# Fitting a minibinder to an N-acetyltransferase domain

The most distinctive residue of this site is a phenylalanine on a target helix, with a tyrosine about one turn away on either side. The target is an N-acetyltransferase domain-containing protein from sordariomyceta, possibly one domain of it, and the binder is a 94-residue helical minibinder. All structures and outcomes here are computed, and none has been checked by experiment.

Target sequence: MLLLRAHDCLPAELRYVRIFVYRYFLCQWAHLCFMAVNPTDSSLIGVIICKLEVHSSHSPPTRRGYIAMLAVASPFRGNGIATSLVKKAVEAMAQRNADEVVLETEETNLPAMRLYERLGFLRSKKLHRYYLNGNSAYRLALPLKKSDPDATLNSFIDDIL

Starting binder: MSPHEKFDLLYAEFKAIAKKTMKDFKKEVEKDAPDVLKNIEYYQDIFMEKLADPIDNLLNKYLPDATPGFIVNAIAELVKYALKLFNELVAELQ

The two are predicted to dock like this:
């Protein structure tokens, strides 16, 4: 995740990255994007941009929610805004039958790692040299559906009989 | 082809488009240098907005199967280059 460590003000880079990411994703996934605004001046405090996709490599196919971007302006960090945005996005993806929510973040982005891990995300994979600057990433995953407990019970019943 | 190799092709084409867009933009503002310097953010927005469609088109052309996280990383690099061109224009006008 590039943007949890937004600068002390929203710099020009971050502003345009947010706009172009938003534009690229919004035409299909506007209902999975959320904003936090300052009620005093309507300025943007934070944003989360998500997508929901189907992975047909499984049987049945899995529905994977993806957090593409999470950013909170630096004066407002530490106030639970990122947590609230993630919770809203996960809830919206769960309501749309997502099986899991995933994201990638730099392995050195400790604030992002702590945020997502506190919310129950697990490190599922290390992606070697994933980013354009050559940095590695962790994929974090939050399962939204339980394993079928009947499969475990059926195995136990077979052992008794 | 790896997503990184696909991005290298995308980036080369984007740089050419952004340079041409800047060349045309300089012609649009050539008589208005004091106004550009007084209204930097306004003119920055105009220039960057001209690149919105090219960015979308190049991402779809070269990176249709990339992960969302990689797409965001790619956009960040394109934005960085475009702002570099605009900052060079501002330096030229001062």
């Amino acid at each position: 995740m590039l943007l949890l460590r937004a600068h002390d003000c929203l710099p020009a880079e971050l502003r345009y990255v947010r706009i172009f990411v938003y534009r690229y994703f919004l035409c299909q996934w506007a209902h999975l994007c959320f904003m936090a605004v300052n009620p005093t001046d309507s300025s943007l405090i934070g944003v989360i941009i998500c997508k929901l996709e189907v992975h047909s490599s499984h049987s049945p196919p899995t529905r994977r929610g993806y957090i593409a971007m999470l950013a909170v302006a630096s004066p407002f960090r530490g106030n639970g805004i990122a947590t609230s945005l993630v919770k809203k996005a996960v809830e919206a993806m769960a309501q749309r039958n997502a099986d899991e929510v995933v994201l990638e973040t730099e392995e050195t982005n400790l604030p992002a790692m702590r945020l997502y891990e506190r919310l129950g995300f697990l490190r599922s994979k290390k992606l070697h040299r994933y980013y354009l600057n050559g940095n590695s990433a962790y994929r974090l995953a939050l399962p939204l559906k339980k394993s079928d407990p009947d499969a475990t019970l059926n195995s136990f019943i077979d052992d008794i009989l | 082809m790896s997503p990184h190799e696909k991005f290298d092709l995308l980036y080369a084409e984007f740089k050419a488009i952004a340079k041409k867009t800047m060349k045309d933009f300089k012609k649009e503002v050539e008589k208005d240098a004091p106004d550009v310097l007084k209204n930097i953010e306004y003119y920055q927005d105009i220039f960057m907005e001209k690149l919105a469609d090219p960015i979308d088109n190049l991402l779809n052309k070269y990176l249709p199967d990339a992960t969302p996280g990689f797409i965001v990383n790619a956009i960040a690099e394109l934005v960085k280059y475009a702002l570099k061109l605009f900052n060079e224009l501002v330096a030229e006008l001062q």

Binder helices 3 and 4 cover that phenylalanine, target F20, and its neighbours Y16 and Y24. Binder helices 1 and 4 meet a target loop running from R129 to L132. Each mutant is compared with the parent sequence, meaning the best design so far. Changes are always in the binder, and target residues are marked as such.

## 1. F7->I + L83->I

F7, in helix 1, rests on target L132, while L83, in helix 4, touches target A12, E13 and Y16. The mutant is predicted to bind more weakly and is dropped.

I7 has no stable contact, I83 misses target A12, and H4 loses its hydrogen bonds to the target loop. The phenyl ring may help seat helix 1, though neither change is tested alone.

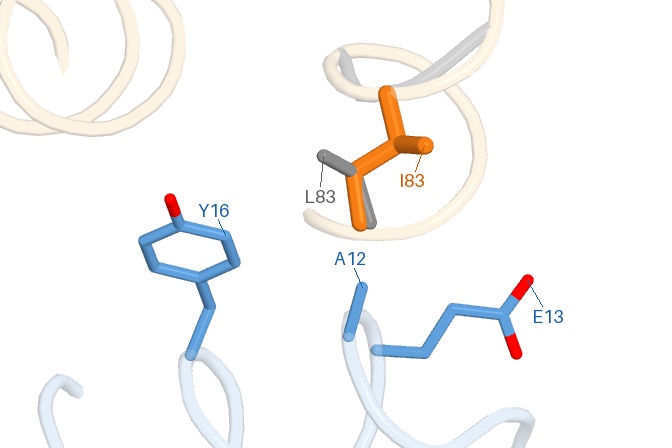
L83->I near target A12, E13 and Y16, with the old binder overlaid on the new pose, the old side chain gray, the new one orange and the target blue. These views use one predicted model apiece and draw its polar contacts as dashes; a bond that most other predictions lack is treated as absent in the text.

## 2. T67->Y + N73->M

T67, in a loop, hydrogen-bonds to target Y130. N73, in helix 4, touches target Y131 and L132 and bonds to the latter's backbone. Replacing both is predicted to be damaging, so the parent sequence stays.

Y67 contacts target Y66, E104 and Y130 and bonds to target R139, and M73 keeps the packing. Both original hydrogen bonds disappear, which may outweigh the added surface.

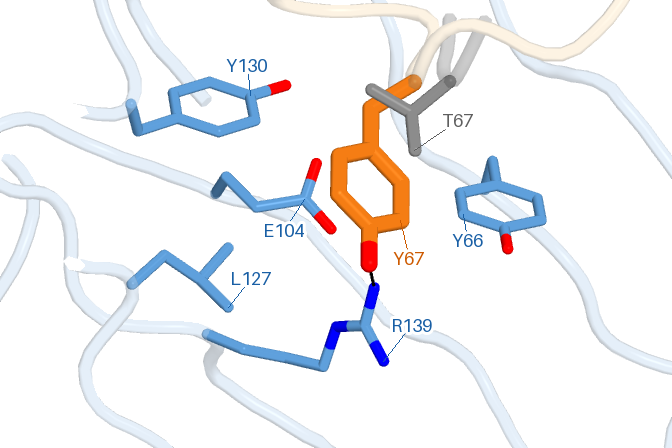
T67->Y among target Y66, E104, L127, Y130 and R139.

## 3. T67->D + K80->L

The threonine bonded to target Y130 becomes acidic, and K80, lying against target E13 from helix 4, loses its charge. This is predicted to weaken binding, and neither change is kept.

D67 retains the bond and forms a salt bridge with target R139, but sits close to target E104. Repulsion between the acids could offset that gain, and N73 also loses its hold on target L132.

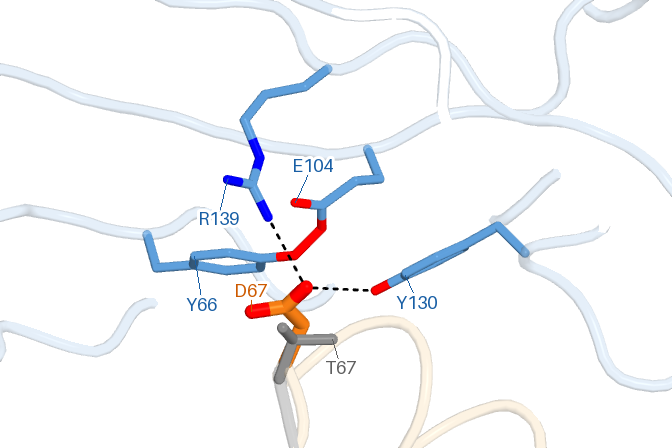
T67->D with target Y66, E104, Y130 and R139.

## 4. F7->E + L59->P

F7 covers target L132, and L59, in helix 3, leans on target Y24. Predicted binding is weaker, leaving the parent sequence in place.

P59 still reaches target Y24, but E7 only grazes target L132, and H4 loses its bonds to target R129 and Y130. A carboxylate is a poor partner for leucine, and proline can distort a helix, so either could be responsible.

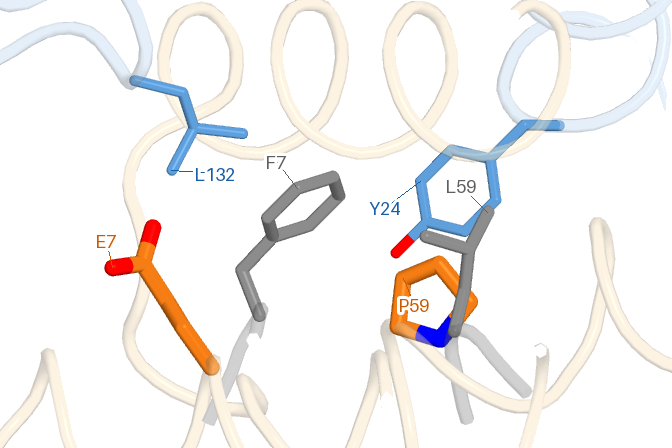
F7->E + L59->P with target Y24 and L132.

## 5. H4->K + N60->D

H4, in helix 1, hydrogen-bonds to the backbone of target R129, Y130 and Y131. N60, in helix 3, bonds to target Y24. The pair is predicted to be damaging and is discarded.

D60 preserves its bond, whereas K4 merely brushes target L132. F70 and N73 lose their bonds to the loop too, suggesting that flexible lysine cannot replace the compact histidine ring.

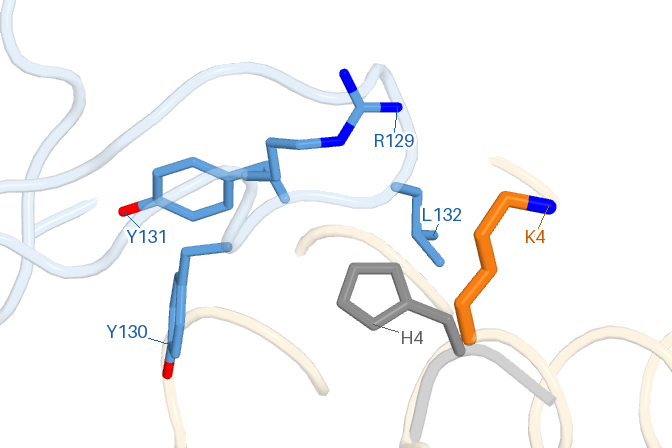
H4->K beside target R129, Y130, Y131 and L132.

## 6. T67->Y + L83->Y

Tyrosines replace T67, the partner of target Y130, and L83, which touches target A12, E13 and Y16. With weaker binding predicted, the parent sequence stands.

Y67 again trades its bond to target Y130 for one to target R139. Y83 reaches target L10 but leaves target Y16. Both Y67 mutants lose the contact between V72 and target A68, so the large ring may displace helix 4.

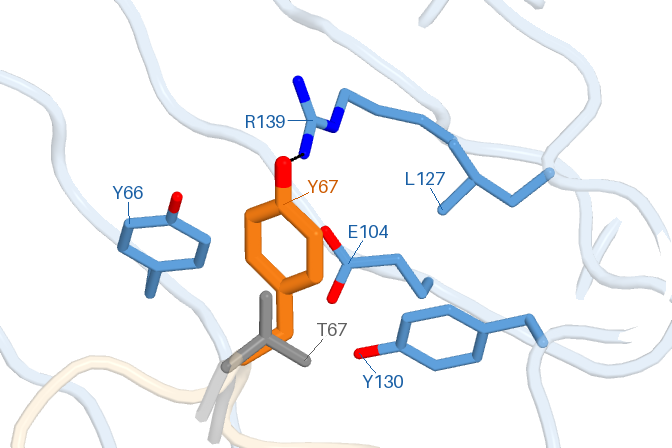
T67->Y in this mutant, with target Y66, E104, L127, Y130 and R139.

## 7. D56->Q + L83->R

D56, in helix 3, forms a salt bridge with target R23, and L83 lies over target A12, E13 and Y16. This mutant is predicted to bind more tightly and becomes the parent sequence.

R83 keeps those contacts and adds a salt bridge to target E13, while Q56 only skims target R23 and Y24. The new charge pair plausibly compensates for the lost one, but the two changes cannot be separated.

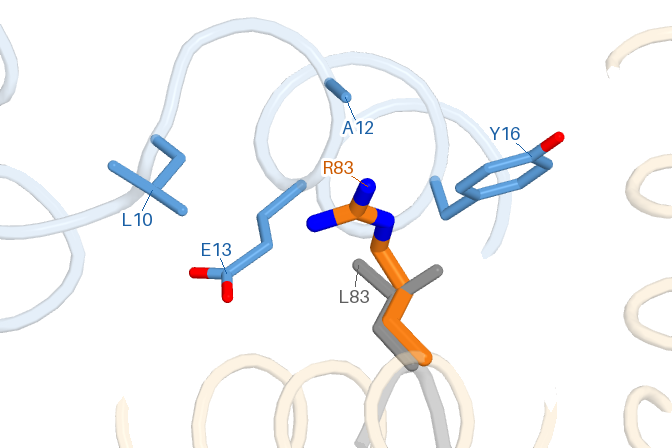
L83->R near target L10, A12, E13 and Y16.

## 8. Q56->Y + P68->N

Q56 lightly touches target R23 and Y24. P68, at the start of helix 4, nestles among target F25, Y66 and A68. The changes are predicted to be severely damaging and are rejected.

No reliable pose emerges, so new contacts cannot be read. Polar asparagine may suit that largely nonpolar patch less well than proline's rigid ring.

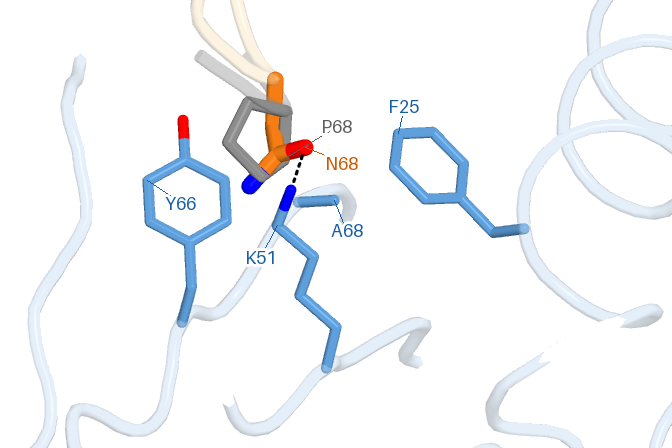
P68->N with target F25, K51, Y66 and A68.

## 9. L59->Y + N60->F

L59 sits against target Y24, which N60 now only grazes. Installing two aromatic rings is predicted to weaken binding greatly, and the parent sequence is retained.

F60 rests on target Y24, but Y59 finds no lasting contact, and V79 and K80 separate from target E13. Position 59 may need leucine's shape more than extra bulk.

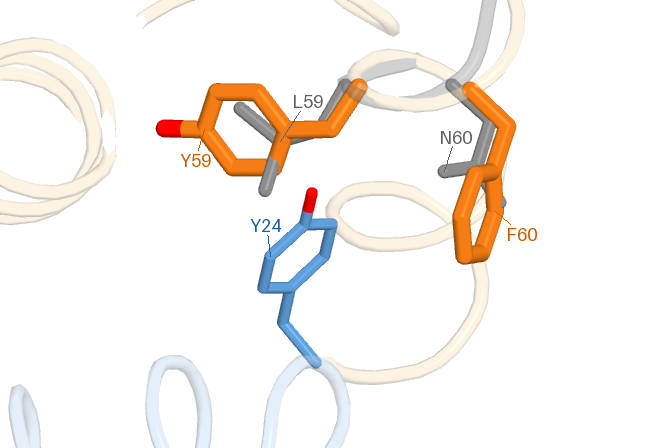
L59->Y + N60->F beside target Y24.

## 10. D45->Y + V72->A

D45, in helix 3, pairs with the charge of target R15 and hydrogen-bonds to target Y16. V72, in helix 4, touches target V21 and A68. The mutant is predicted to bind far more weakly and is set aside.

Its pose is too uncertain to interpret. Alanine could leave a hydrophobic gap, or tyrosine could crowd the target helix.

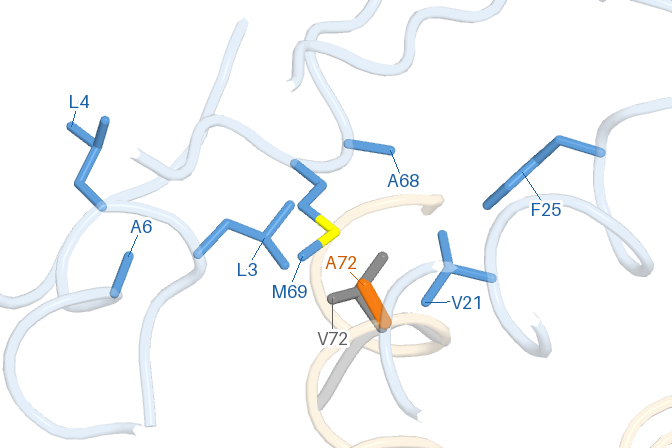
V72->A among target L3, L4, A6, V21, F25, A68 and M69.

## 11. D45->N + I55->V

D45, the partner of target R15 and Y16, becomes neutral, and I55, touching target F20 from helix 3, gets shorter. Together they are predicted to be advantageous, and both enter the parent sequence.

N45 gives up the salt bridge but still bonds to target Y16. V55 stays on target F20, and F70 gains packing against target Y130. The binder may settle differently, although the contacts do not clearly explain the gain.

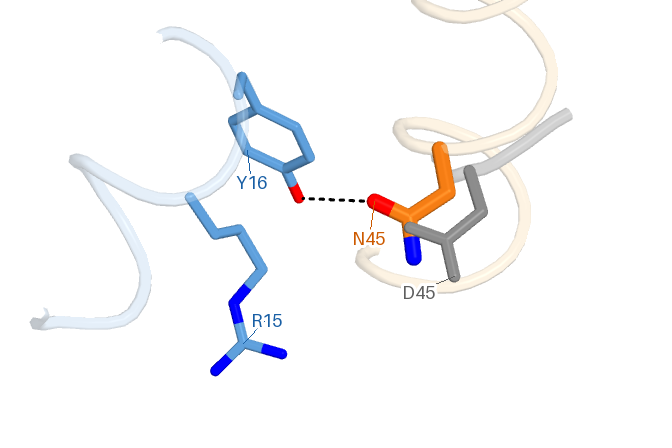
D45->N next to target R15 and Y16.

## 12. L59->D + P68->N

L59 contacts target Y24, and P68 fits against target F25, K51, Y66 and A68. Predicted binding falls sharply, so neither change survives.

The binder cannot be placed with confidence. Both N68 mutants share this result, which casts suspicion on losing the proline, but putting a charge at a hydrophobic contact could also contribute.

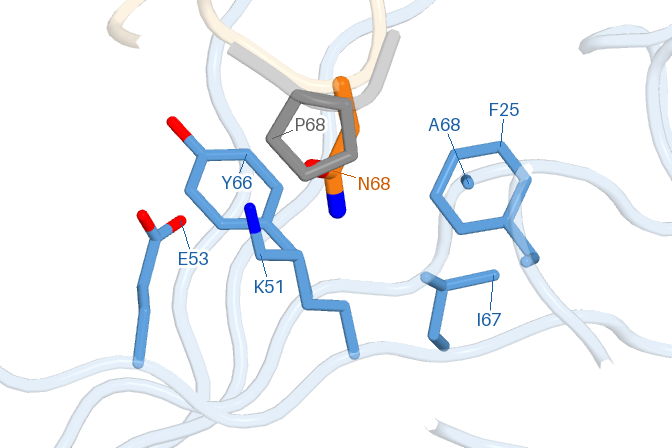
P68->N overlaid on the earlier design's pose, with target F25, K51, E53, Y66, I67 and A68.

## 13. F7->N + F70->Y

Both phenylalanines touch target L132. F70, in helix 4, also lies against target Y130 and bonds to it through its own backbone. This combination is predicted to be highly damaging and is not kept.

N7 still touches target L132, but H4 no longer does. Y70 contacts target Y130 and Y131, and its hydrogen bond now goes to the backbone of target L132. Poorer nonpolar cover for that leucine is a possible cause.

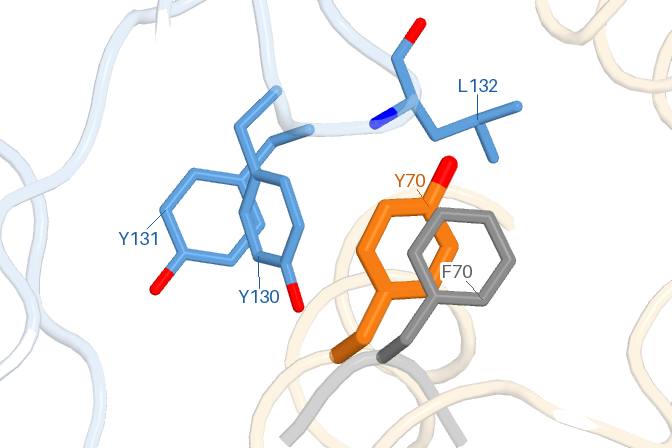
F70->Y against target Y130, Y131 and L132.

## 14. N60->Y + R83->A

N60 hardly reaches target Y24, and R83 in this parent sequence simply rests on target E13. The changes are predicted to strengthen binding, and both are carried forward.

Y60 lies against target Y24, while A83 has no persistent contact. E49 and L51 gain contacts with target I19 and F20, respectively. Aromatic packing at 60 may help, which would point to Y59 as the problem in mutant 9, but no mutant isolates either effect.

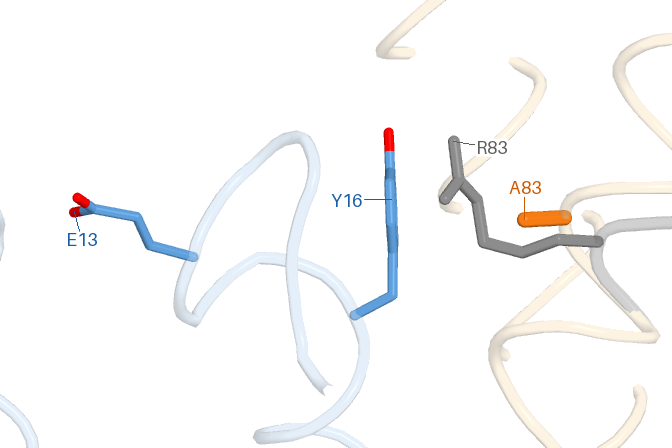
R83->A near target E13 and Y16.

## 15. Q44->K + L51->F

In helix 3, Q44 touches target Y16 and L51 touches target F20. The mutant is predicted to bind more weakly, so the parent sequence is unchanged.

Both new side chains keep those partners, and N45 gains hydrogen bonds. However, E49, Q56 and F70 lose packing against target I19, Y24 and Y130, respectively. The bulkier F51 may shift the binder.

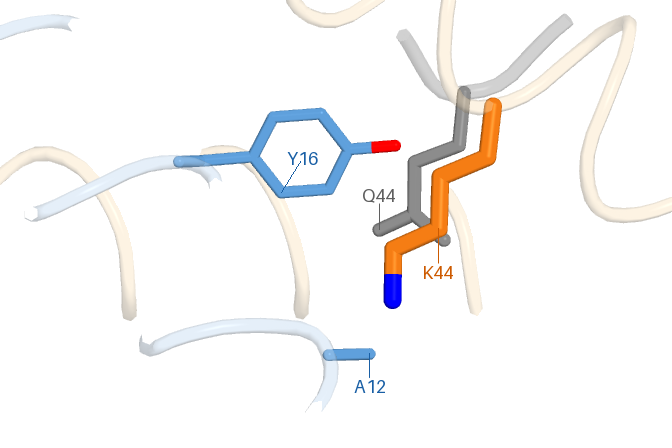
Q44->K beside target A12 and Y16.

## What this target wants from a binder

The best design is mutant 14, carrying D45->N + I55->V + D56->Q + N60->Y + L83->A relative to the start. It is predicted to bind far more tightly than the starting binder, with a confidently modelled interface.

Final binder: MSPHEKFDLLYAEFKAIAKKTMKDFKKEVEKDAPDVLKNIEYYQNIFMEKLADPVQNLLYKYLPDATPGFIVNAIAELVKYAAKLFNELVAELQ

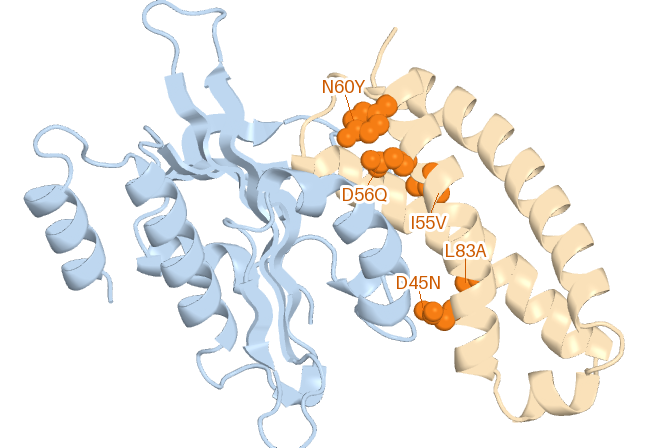
The whole final complex, with the target pale blue, the binder pale orange and side chains that differ from the start as orange spheres.

The predictions favor nonpolar cover for the target's aromatic helix. L51, V55, I75 and V79 surround target F20, while L59, Y60 and I71 meet target Y24. Compact P68 and V72 fill the patch around target F25 and A68.

At the target loop, they favor hydrogen bonds from H4, T67 and N73, with phenylalanines at 7 and 70 covering target L132. Salt bridges at 45, 56 and 83 appear dispensable, since amides serve at the first two and alanine at the third.

Because the changes come in pairs, advice about any one position is an inference. With that caution, the predictions argue against lysine at 4, bulk or negative charge at 67, and replacing F7, L59 or P68. Added contacts do not by themselves mean better predicted binding, especially when they cost hydrogen bonds to the target loop.